Shaping a minibinder for a DUF1492 domain

How can a small protein grip a helical surface where greasy side chains lie among charged ones? It must cover the nonpolar patches without stranding polar groups that would otherwise be in water. That is the problem posed by this DUF1492 domain-containing protein from Eggerthellaceae. All structures and binding effects here are computed, not measured.

Target: MADTEYERYRYDQARAYLEHVRALSCRTAALRAEVEAQRELADGVKAMGYGGRGSSGAQPDRMAETVARLQELVEGYCTELAAYVAEQEAAHERVRLMERPEHVRAITSYYLLGRTWERVCVDMGYTWDGMMALRRRAVTAFYDVMPTEWRDPRHPAV

Starting binder, 63 residues in two helices: MKKKVRRKVLKTIRFFKKALKEFKKKKKKPDEGYDHAVIDLLEEDLDLLEKVLDFFEKFSKKR

A model of the two together, with the target as the first chain:
Amino acid sequence: MADTEYERYRYDQARAYLEHVRALSCRTAALRAEVEAQRELADGVKAMGYGGRGSSGAQPDRMAETVARLQELVEGYCTELAAYVAEQEAAHERVRLMERPEHVRAITSYYLLGRTWERVCVDMGYTWDGMMALRRRAVTAFYDVMPTEWRDPRHPAV
Amino acid sequence: MKKKVRRKVLKTIRFFKKALKEFKKKKKKPDEGYDHAVIDLLEEDLDLLEKVLDFFEKFSKKR
């Protein structure tokens, strides 16, 4: 019973850190997609505006608004990129300390590179049930190498 | 492009180019797949930032 409670604690603590790292990866990917989409929109508005006046008259500021939005997205993207690189490198240094290569590969692919568990499952050749079991073991094992400042000292083991 | 934003983009590009050089120089081989994926992601990010700069330079042609 104490071992089961301790294993759940280890899993929960490691997962909290790893989810933080994944959130940065996913947020960065979302911003990249937004910047790409906004740049393509800006290219399209530029082509219409420079090629003729076929768009509605309500669009004299359309190009200015599109460009202003692109600048906002790009500024946020640069901010998130800097945070993402620093956090991903720090996390990878911890992940590399793990004993089992399959744990390293699964955690790296899902938490650091932002892949889905479905893709990780296919890439590693696991059944879905096998991958979910591997995930639990890998995340729990990560506790031993995770940054200690991420462990909650107010919730000690058992 | 506003001067503040342009400066931030250029700083980020320089940072990413430096990071790419360090990743390509890594001697730890056990995570070659990770290093390859990170290089690809950083190159994608760098390419996008450079395309954005190119858009704004063409858009705001000035002397």

Mutated residues always belong to the binder, and the partners they touch belong to the target. Each trial starts from the best design so far and is compared with it.

Problem 1. Binder E44 rests on target R32, D45 makes a salt bridge to R32 and a hydrogen bond to Y77, and V52 touches V74. What do E44→A, D45→N and V52→L do?

Solution. Predicted affinity is lower. L52 reaches further, to V35 and R39, and N45 keeps the hydrogen bond, but the salt bridge is gone. Removing two acids beside an arginine is a plausible cost. The starting design stays.

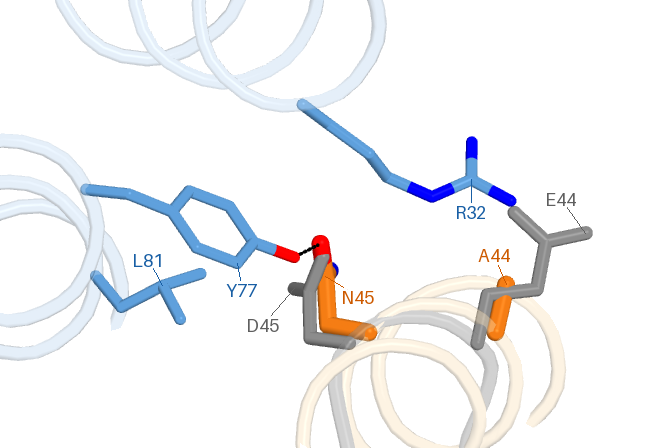
D45→N and E44→A near target R32, Y77 and L81, with old side chains gray, new ones orange and target residues blue. The close-ups each come from a single predicted structure, whose polar contacts are dashed; the text counts only contacts that most of the models share.

Problem 2. K2 hydrogen-bonds to target Q71 through backbone, P30 has no steady partner, and F56 covers V67, L70 and Q71. How does the binder fare with K2→M, P30→L and F56→W?

Solution. Predicted affinity decreases sharply, and the mutations are dropped. M2 touches Q71 without the hydrogen bond, and W56 trades V67 and L70 for V74. The larger ring may fit this patch poorly, though losing the loop proline could also matter.

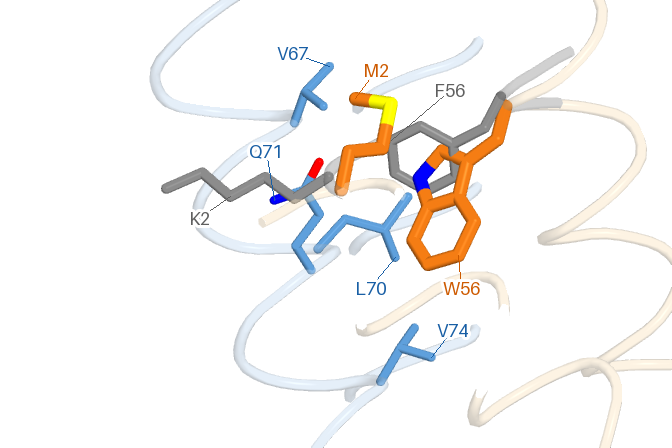
F56→W and K2→M with target V67, L70, Q71 and V74.

Problem 3. K26 pairs with target E89, E44 touches R32, and F55 lies across A42, D43, V67 and L70. What follows from K26→S, E44→L and F55→A?

Solution. Predicted affinity is about the same, so the starting design stays. S26 loses the salt bridge and A55 touches only R39. Binder F59 moves onto A42 and K58 pairs with D43, perhaps making up for the missing ring.

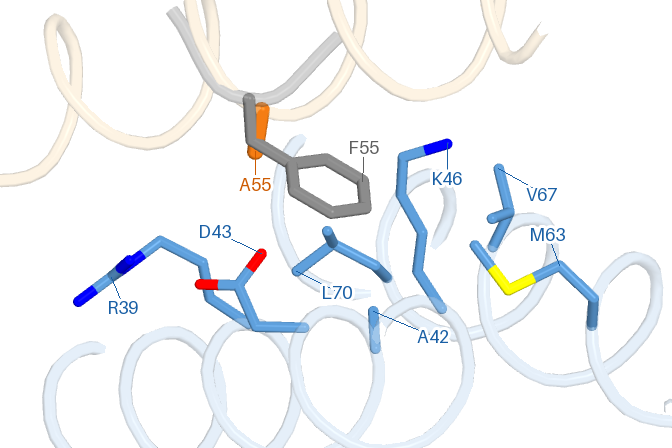
F55→A with target R39, A42, D43, V67, L70 and nearby residues.

Problem 4. V9 touches target C78, D35 has no steady partner, D45 engages R32, Y77 and L81, and F55 covers its patch. What is the effect of V9→T, D35→W, D45→H and F55→D?

Solution. The set is predicted to improve binding, and all four are carried forward. W35 lies against H92, and D55 forms a salt bridge with R39, despite nearby D43. H45 keeps the Y77 hydrogen bond while touching T28, R32 and L81; a polar ring probably suits this mixed surface. T9 makes little contact. No single mutation can be credited.

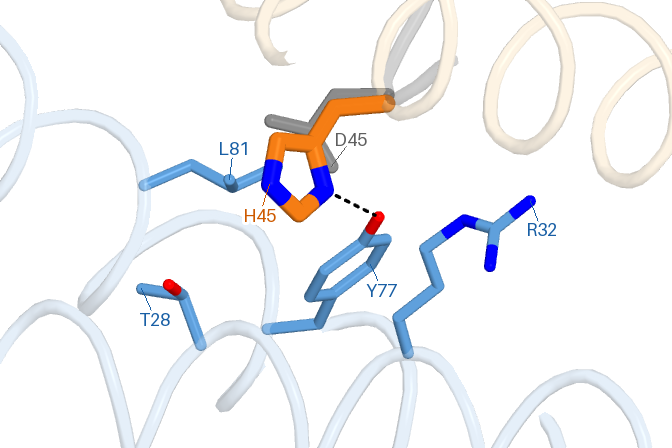
D45→H with target T28, R32, Y77 and L81.

Problem 5. F16 covers target L81 and V85, L42 touches Y84, K51 touches R39, and F59 spans A42, D43, K46, V67 and L70. What happens with F16→A, L42→A, K51→S and F59→I?

Solution. Predicted affinity is far lower, and the set is discarded. The binder shifts on the target. S51 hydrogen-bonds to R39, but A16 loses contact, A42 leaves Y84 for L81, and I59 reaches only K46 and M63. Shrinking three nonpolar side chains at once probably removes too much support.

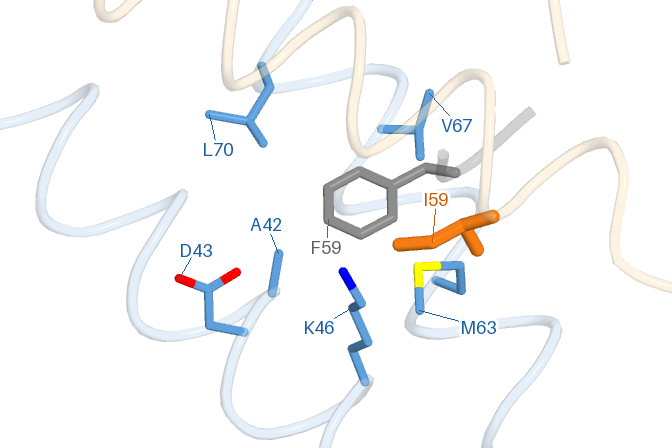
F59→I with target A42, D43, K46, M63, V67 and L70.

Problem 6. F16 covers target L81 and V85, E44 grazes R32, and K51 and D55 meet R39. Where do F16→A, E44→K, K51→S and D55→F lead?

Solution. Predicted affinity hardly changes, and none is kept. A16 again loses contact and S51 again bonds to R39, while F55 exchanges the salt bridge for packing on A42, V67 and L70. This suggests that positions 42 and 59 drove the previous trial's loss, unless F55 is compensating here.

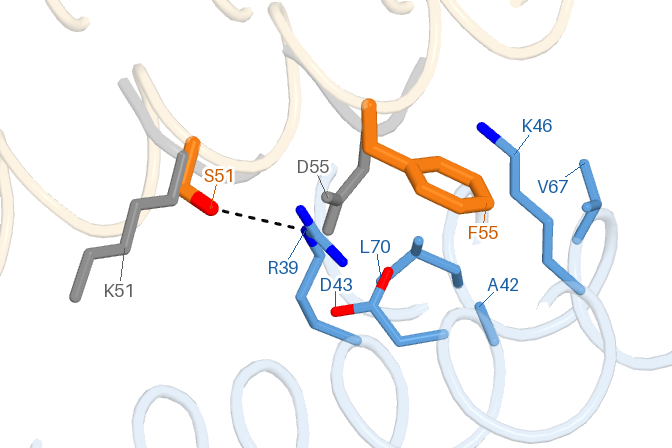
D55→F and K51→S with target R39, A42, D43, K46, V67 and L70.

Problem 7. F23 touches target E89, H45 hydrogen-bonds to Y77 beside R32, and D55 pairs with R39. How do F23→V, H45→F and D55→S perform?

Solution. They are predicted to impair binding and are set aside. V23 loses contact, and S55 hydrogen-bonds to R39 and D43. F45, which has no polar atom to offer, leaves R32 and Y77 for Y84 and V85. Position 45 may need both partners, as aspartate and histidine have and asparagine does not.

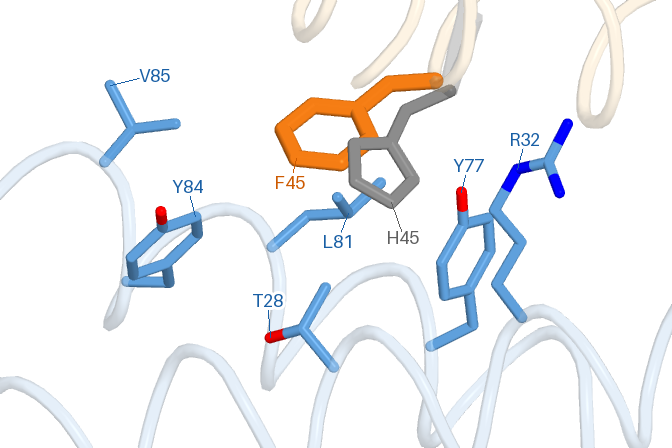
H45→F with target T28, R32, Y77, L81, Y84 and V85.

Problem 8. K26 pairs with target E89, A37 touches L113, and F59 spans the patch around V67. What comes of K26→I, A37→S and F59→Q?

Solution. Predicted affinity decreases, so the best design so far stands. I26 touches H92 instead of E89, S37 stays on L113, and Q59 only brushes V67. Binder Y34 also loses its hold on Q88 and H92. Lost packing at either end could be responsible.

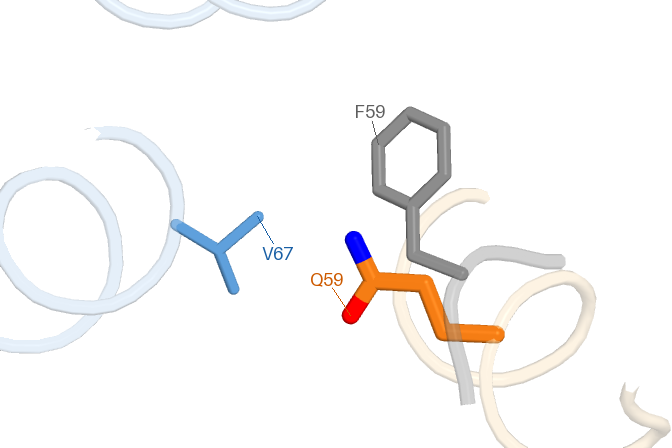
F59→Q near target V67, with the old binder laid onto the new pose.

Problem 9. R6 and P30 have no steady partners, and L41 grazes target Y84. What do R6→K, P30→Q and L41→I bring?

Solution. Predicted affinity increases, and all three join the best design so far. Q30 hydrogen-bonds to R96, I41 settles against Y84, and K6 stays free. An amide accepts a bond from arginine where proline's side chain cannot, so either new contact could plausibly help.

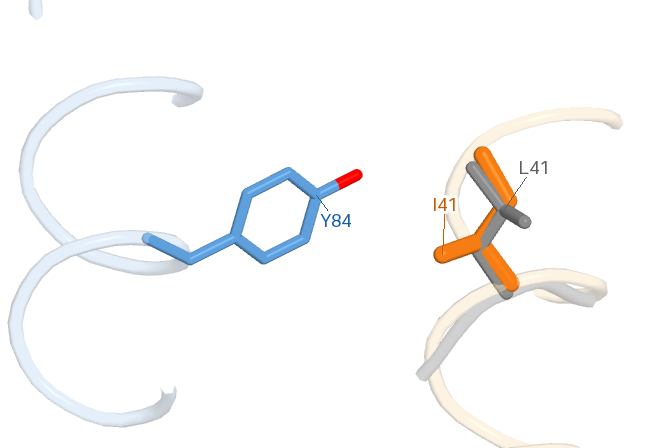
L41→I beside target Y84.

Problem 10. M1 touches target L70 and Q71, V5 touches V74, K8 hydrogen-bonds to E75 and T79, and F16 covers L81 and V85. What results from M1→R, V5→A, K8→I and F16→I?

Solution. Predicted affinity is essentially unchanged, and nothing is adopted. R1 loses contact, A5 meets Q71 and E75, I8 touches E75 and C78 without hydrogen bonds, and I16 keeps only L81. This stretch of the first helix seems fairly tolerant.

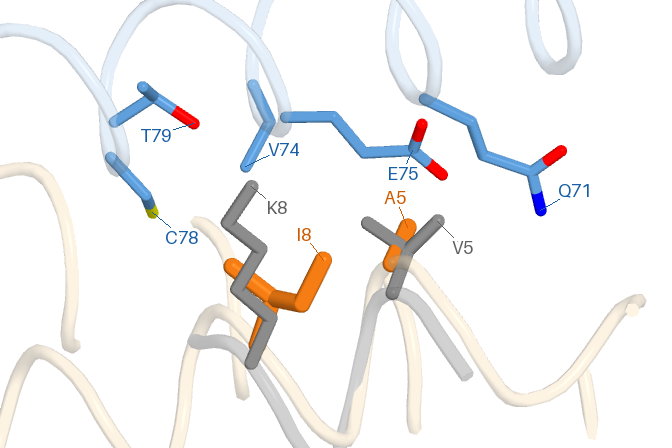
K8→I and V5→A with target Q71, V74, E75, C78 and T79.

Problem 11. K8 and F16 sit as before, L48 lies among target R32, V35, E36 and Y77, and L49 touches Y77 and L81. What about K8→Q, F16→I, L48→Y and L49→Y?

Solution. The set is predicted to impair binding severely and is dropped. No reliable binding arrangement emerges, so new contacts are unknown. Since trial 10 tolerates I16 and a replacement at position 8, crowding by the two tyrosines is a reasonable suspicion.

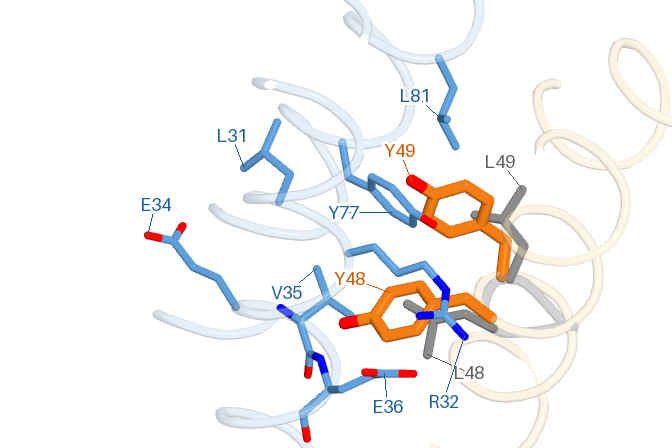
L48→Y and L49→Y laid onto the earlier design's pose, near target R32, V35, E36, Y77 and L81.

Problem 12. K8 bonds to target E75 and T79, T12 touches C78 and L81, and F23 touches V85 and E89. Y34 bonds to Q88 and rests on H92, T108, L112 and L113. How do K8→P, T12→N, F23→Q and Y34→R fare?

Solution. Predicted affinity is much lower, and these too are dropped. The binder cannot be placed with confidence. Proline may disrupt the first helix, and arginine may suit the leucine-lined site poorly, but the causes cannot be separated.

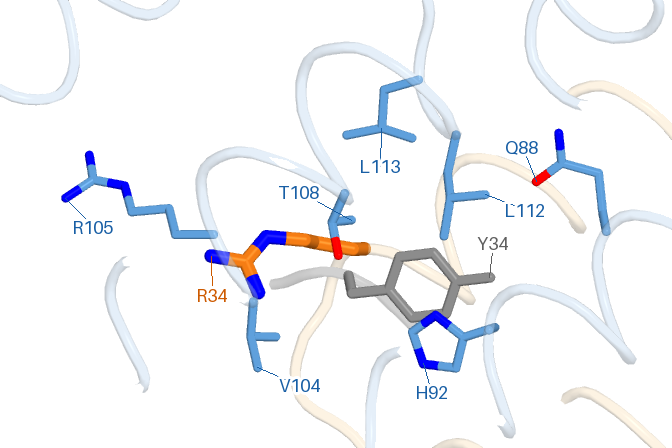
Y34→R with target Q88, H92, T108, L112, L113 and nearby residues.

Problem 13. K8 bonds to target E75 and T79, F15 covers A82 and V85, F16 covers L81 and V85, and D55 pairs with R39. What changes with K8→A, F15→L, F16→R and D55→Y?

Solution. Predicted affinity is lower, and the set is not kept. A8 and L15 make little or no contact, R16 lies on L81 and A82, and Y55 trades R39 for A42 and L70. Losing both rings from V85 may cost more than losing one.

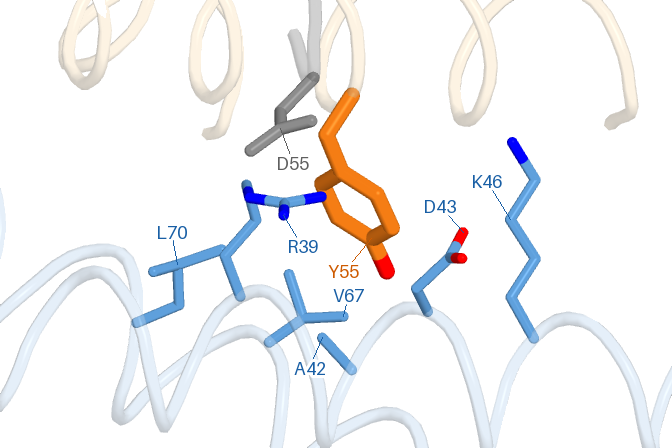
D55→Y with target R39, A42, D43, K46, V67 and L70.

Problem 14. F23 rests on target V85 and E89, K27 has no steady partner, and V38 grazes Q88 and L113. What is the result of F23→L, K27→L and V38→S?

Solution. The trio is predicted to impair binding and is left behind. S38 gains a hydrogen bond to H92, but neither leucine holds the target, and binder K26 and Q30 lose their bonds to E89 and R96. The ring at 23 may help seat this end.

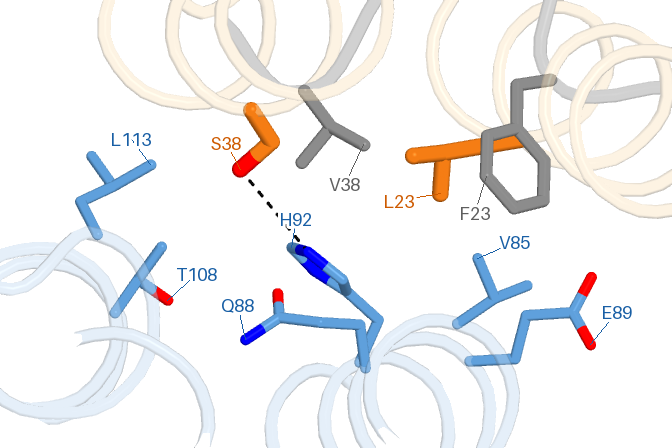
V38→S and F23→L with target V85, Q88, E89, H92, T108 and L113.

Problem 15. K4 grazes target E75, F23 rests on V85 and E89, and K51 grazes R39. What do K4→M, F23→L and K51→D do?

Solution. Predicted affinity decreases greatly, so the best design so far remains. M4 is free, L23 scarcely reaches E89, and D51 touches R39 without a salt bridge. Binder K8 also loosens from E75 and T79. Leucine again looks a poor substitute, but these contacts do not explain so large a loss.

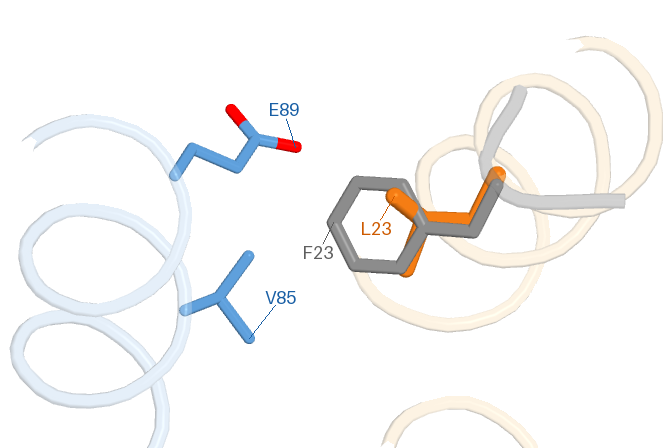
F23→L with target V85 and E89.

Problem 16. Y34 fills its site between target Q88 and L113, E44 grazes R32, and L48 lies among R32, V35, E36 and Y77. What follows from Y34→Q, E44→A and L48→F?

Solution. Predicted affinity is far lower, and the mutations are discarded. The binder shifts, and Q34 touches only T108. F48 keeps leucine's partners and adds R39, while A44 still grazes R32. The lost tyrosine is the likeliest cause, though the bulkier F48 may contribute.

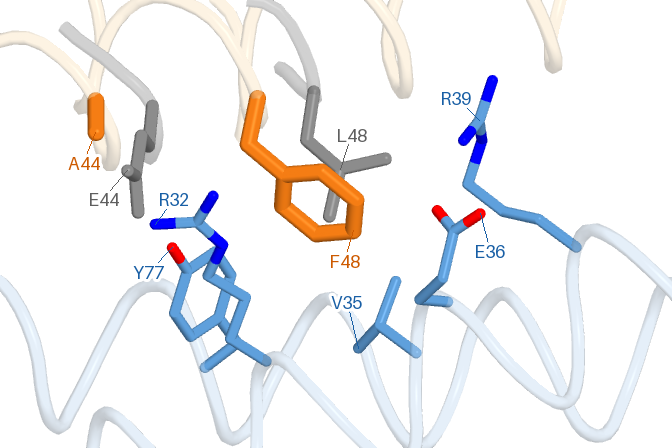
L48→F and E44→A with target R32, V35, E36, R39 and Y77.

Problem 17. F15 covers target A82 and V85, F23 touches V85 and E89, K58 engages D43 and K46 near the like-charged R39, and F59 spans its broad patch. How do F15→M, F23→W, K58→F and F59→H perform?

Solution. Predicted affinity holds about level, and the set is not adopted. M15 and W23 keep the old contacts, and W23 adds a hydrogen bond to E89 as binder K26 loses its salt bridge there. F58 and H59 largely leave the target. Either W23 and relief of the repulsion compensate, or F59 matters less than trials 5 and 8 suggest.

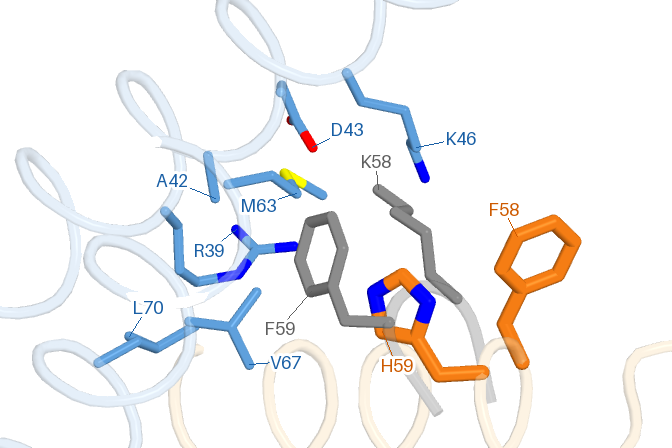
F59→H and K58→F with target R39, D43, K46, V67, L70 and nearby residues.

The best design overall comes from trial 9 and has higher predicted affinity than the start. It carries R6→K, V9→T, P30→Q, D35→W, L41→I, D45→H and F55→D.

Final binder: MKKKVKRKTLKTIRFFKKALKEFKKKKKKQDEGYWHAVIDILEEHLDLLEKVLDDFEKFSKKR

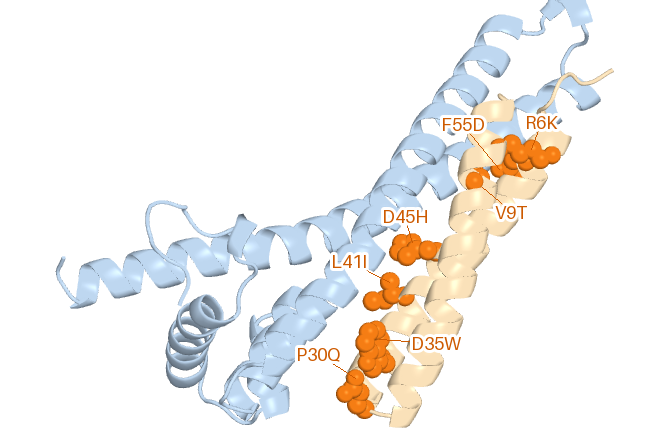
The final complex, with the target pale blue, the binder pale orange and side chains that differ from the start as orange spheres.

What does this target want? Because mutations come in groups, the answer is inferred. The predictions favor tyrosine at binder position 34, bonding to target Q88 while covering L112 and L113, and a large aromatic at 23 over V85 and E89. In the middle they favor histidine at 45 against R32 and Y77, leucines at 48 and 49, and aliphatic side chains at 41 and 42 on Y84. Tryptophan at 35 on H92 and glutamine at 30 bonding to R96 both arrive with predicted gains.

Position 55 accepts either an acid for target R39 or a phenylalanine for the neighboring nonpolar patch. Phenylalanine is the safer choice at 56 and, less certainly, at 59. The predictions argue against small or aliphatic residues at 23, replacing Y34, enlarging 48 and 49, removing both rings at 15 and 16, and putting proline within the first helix.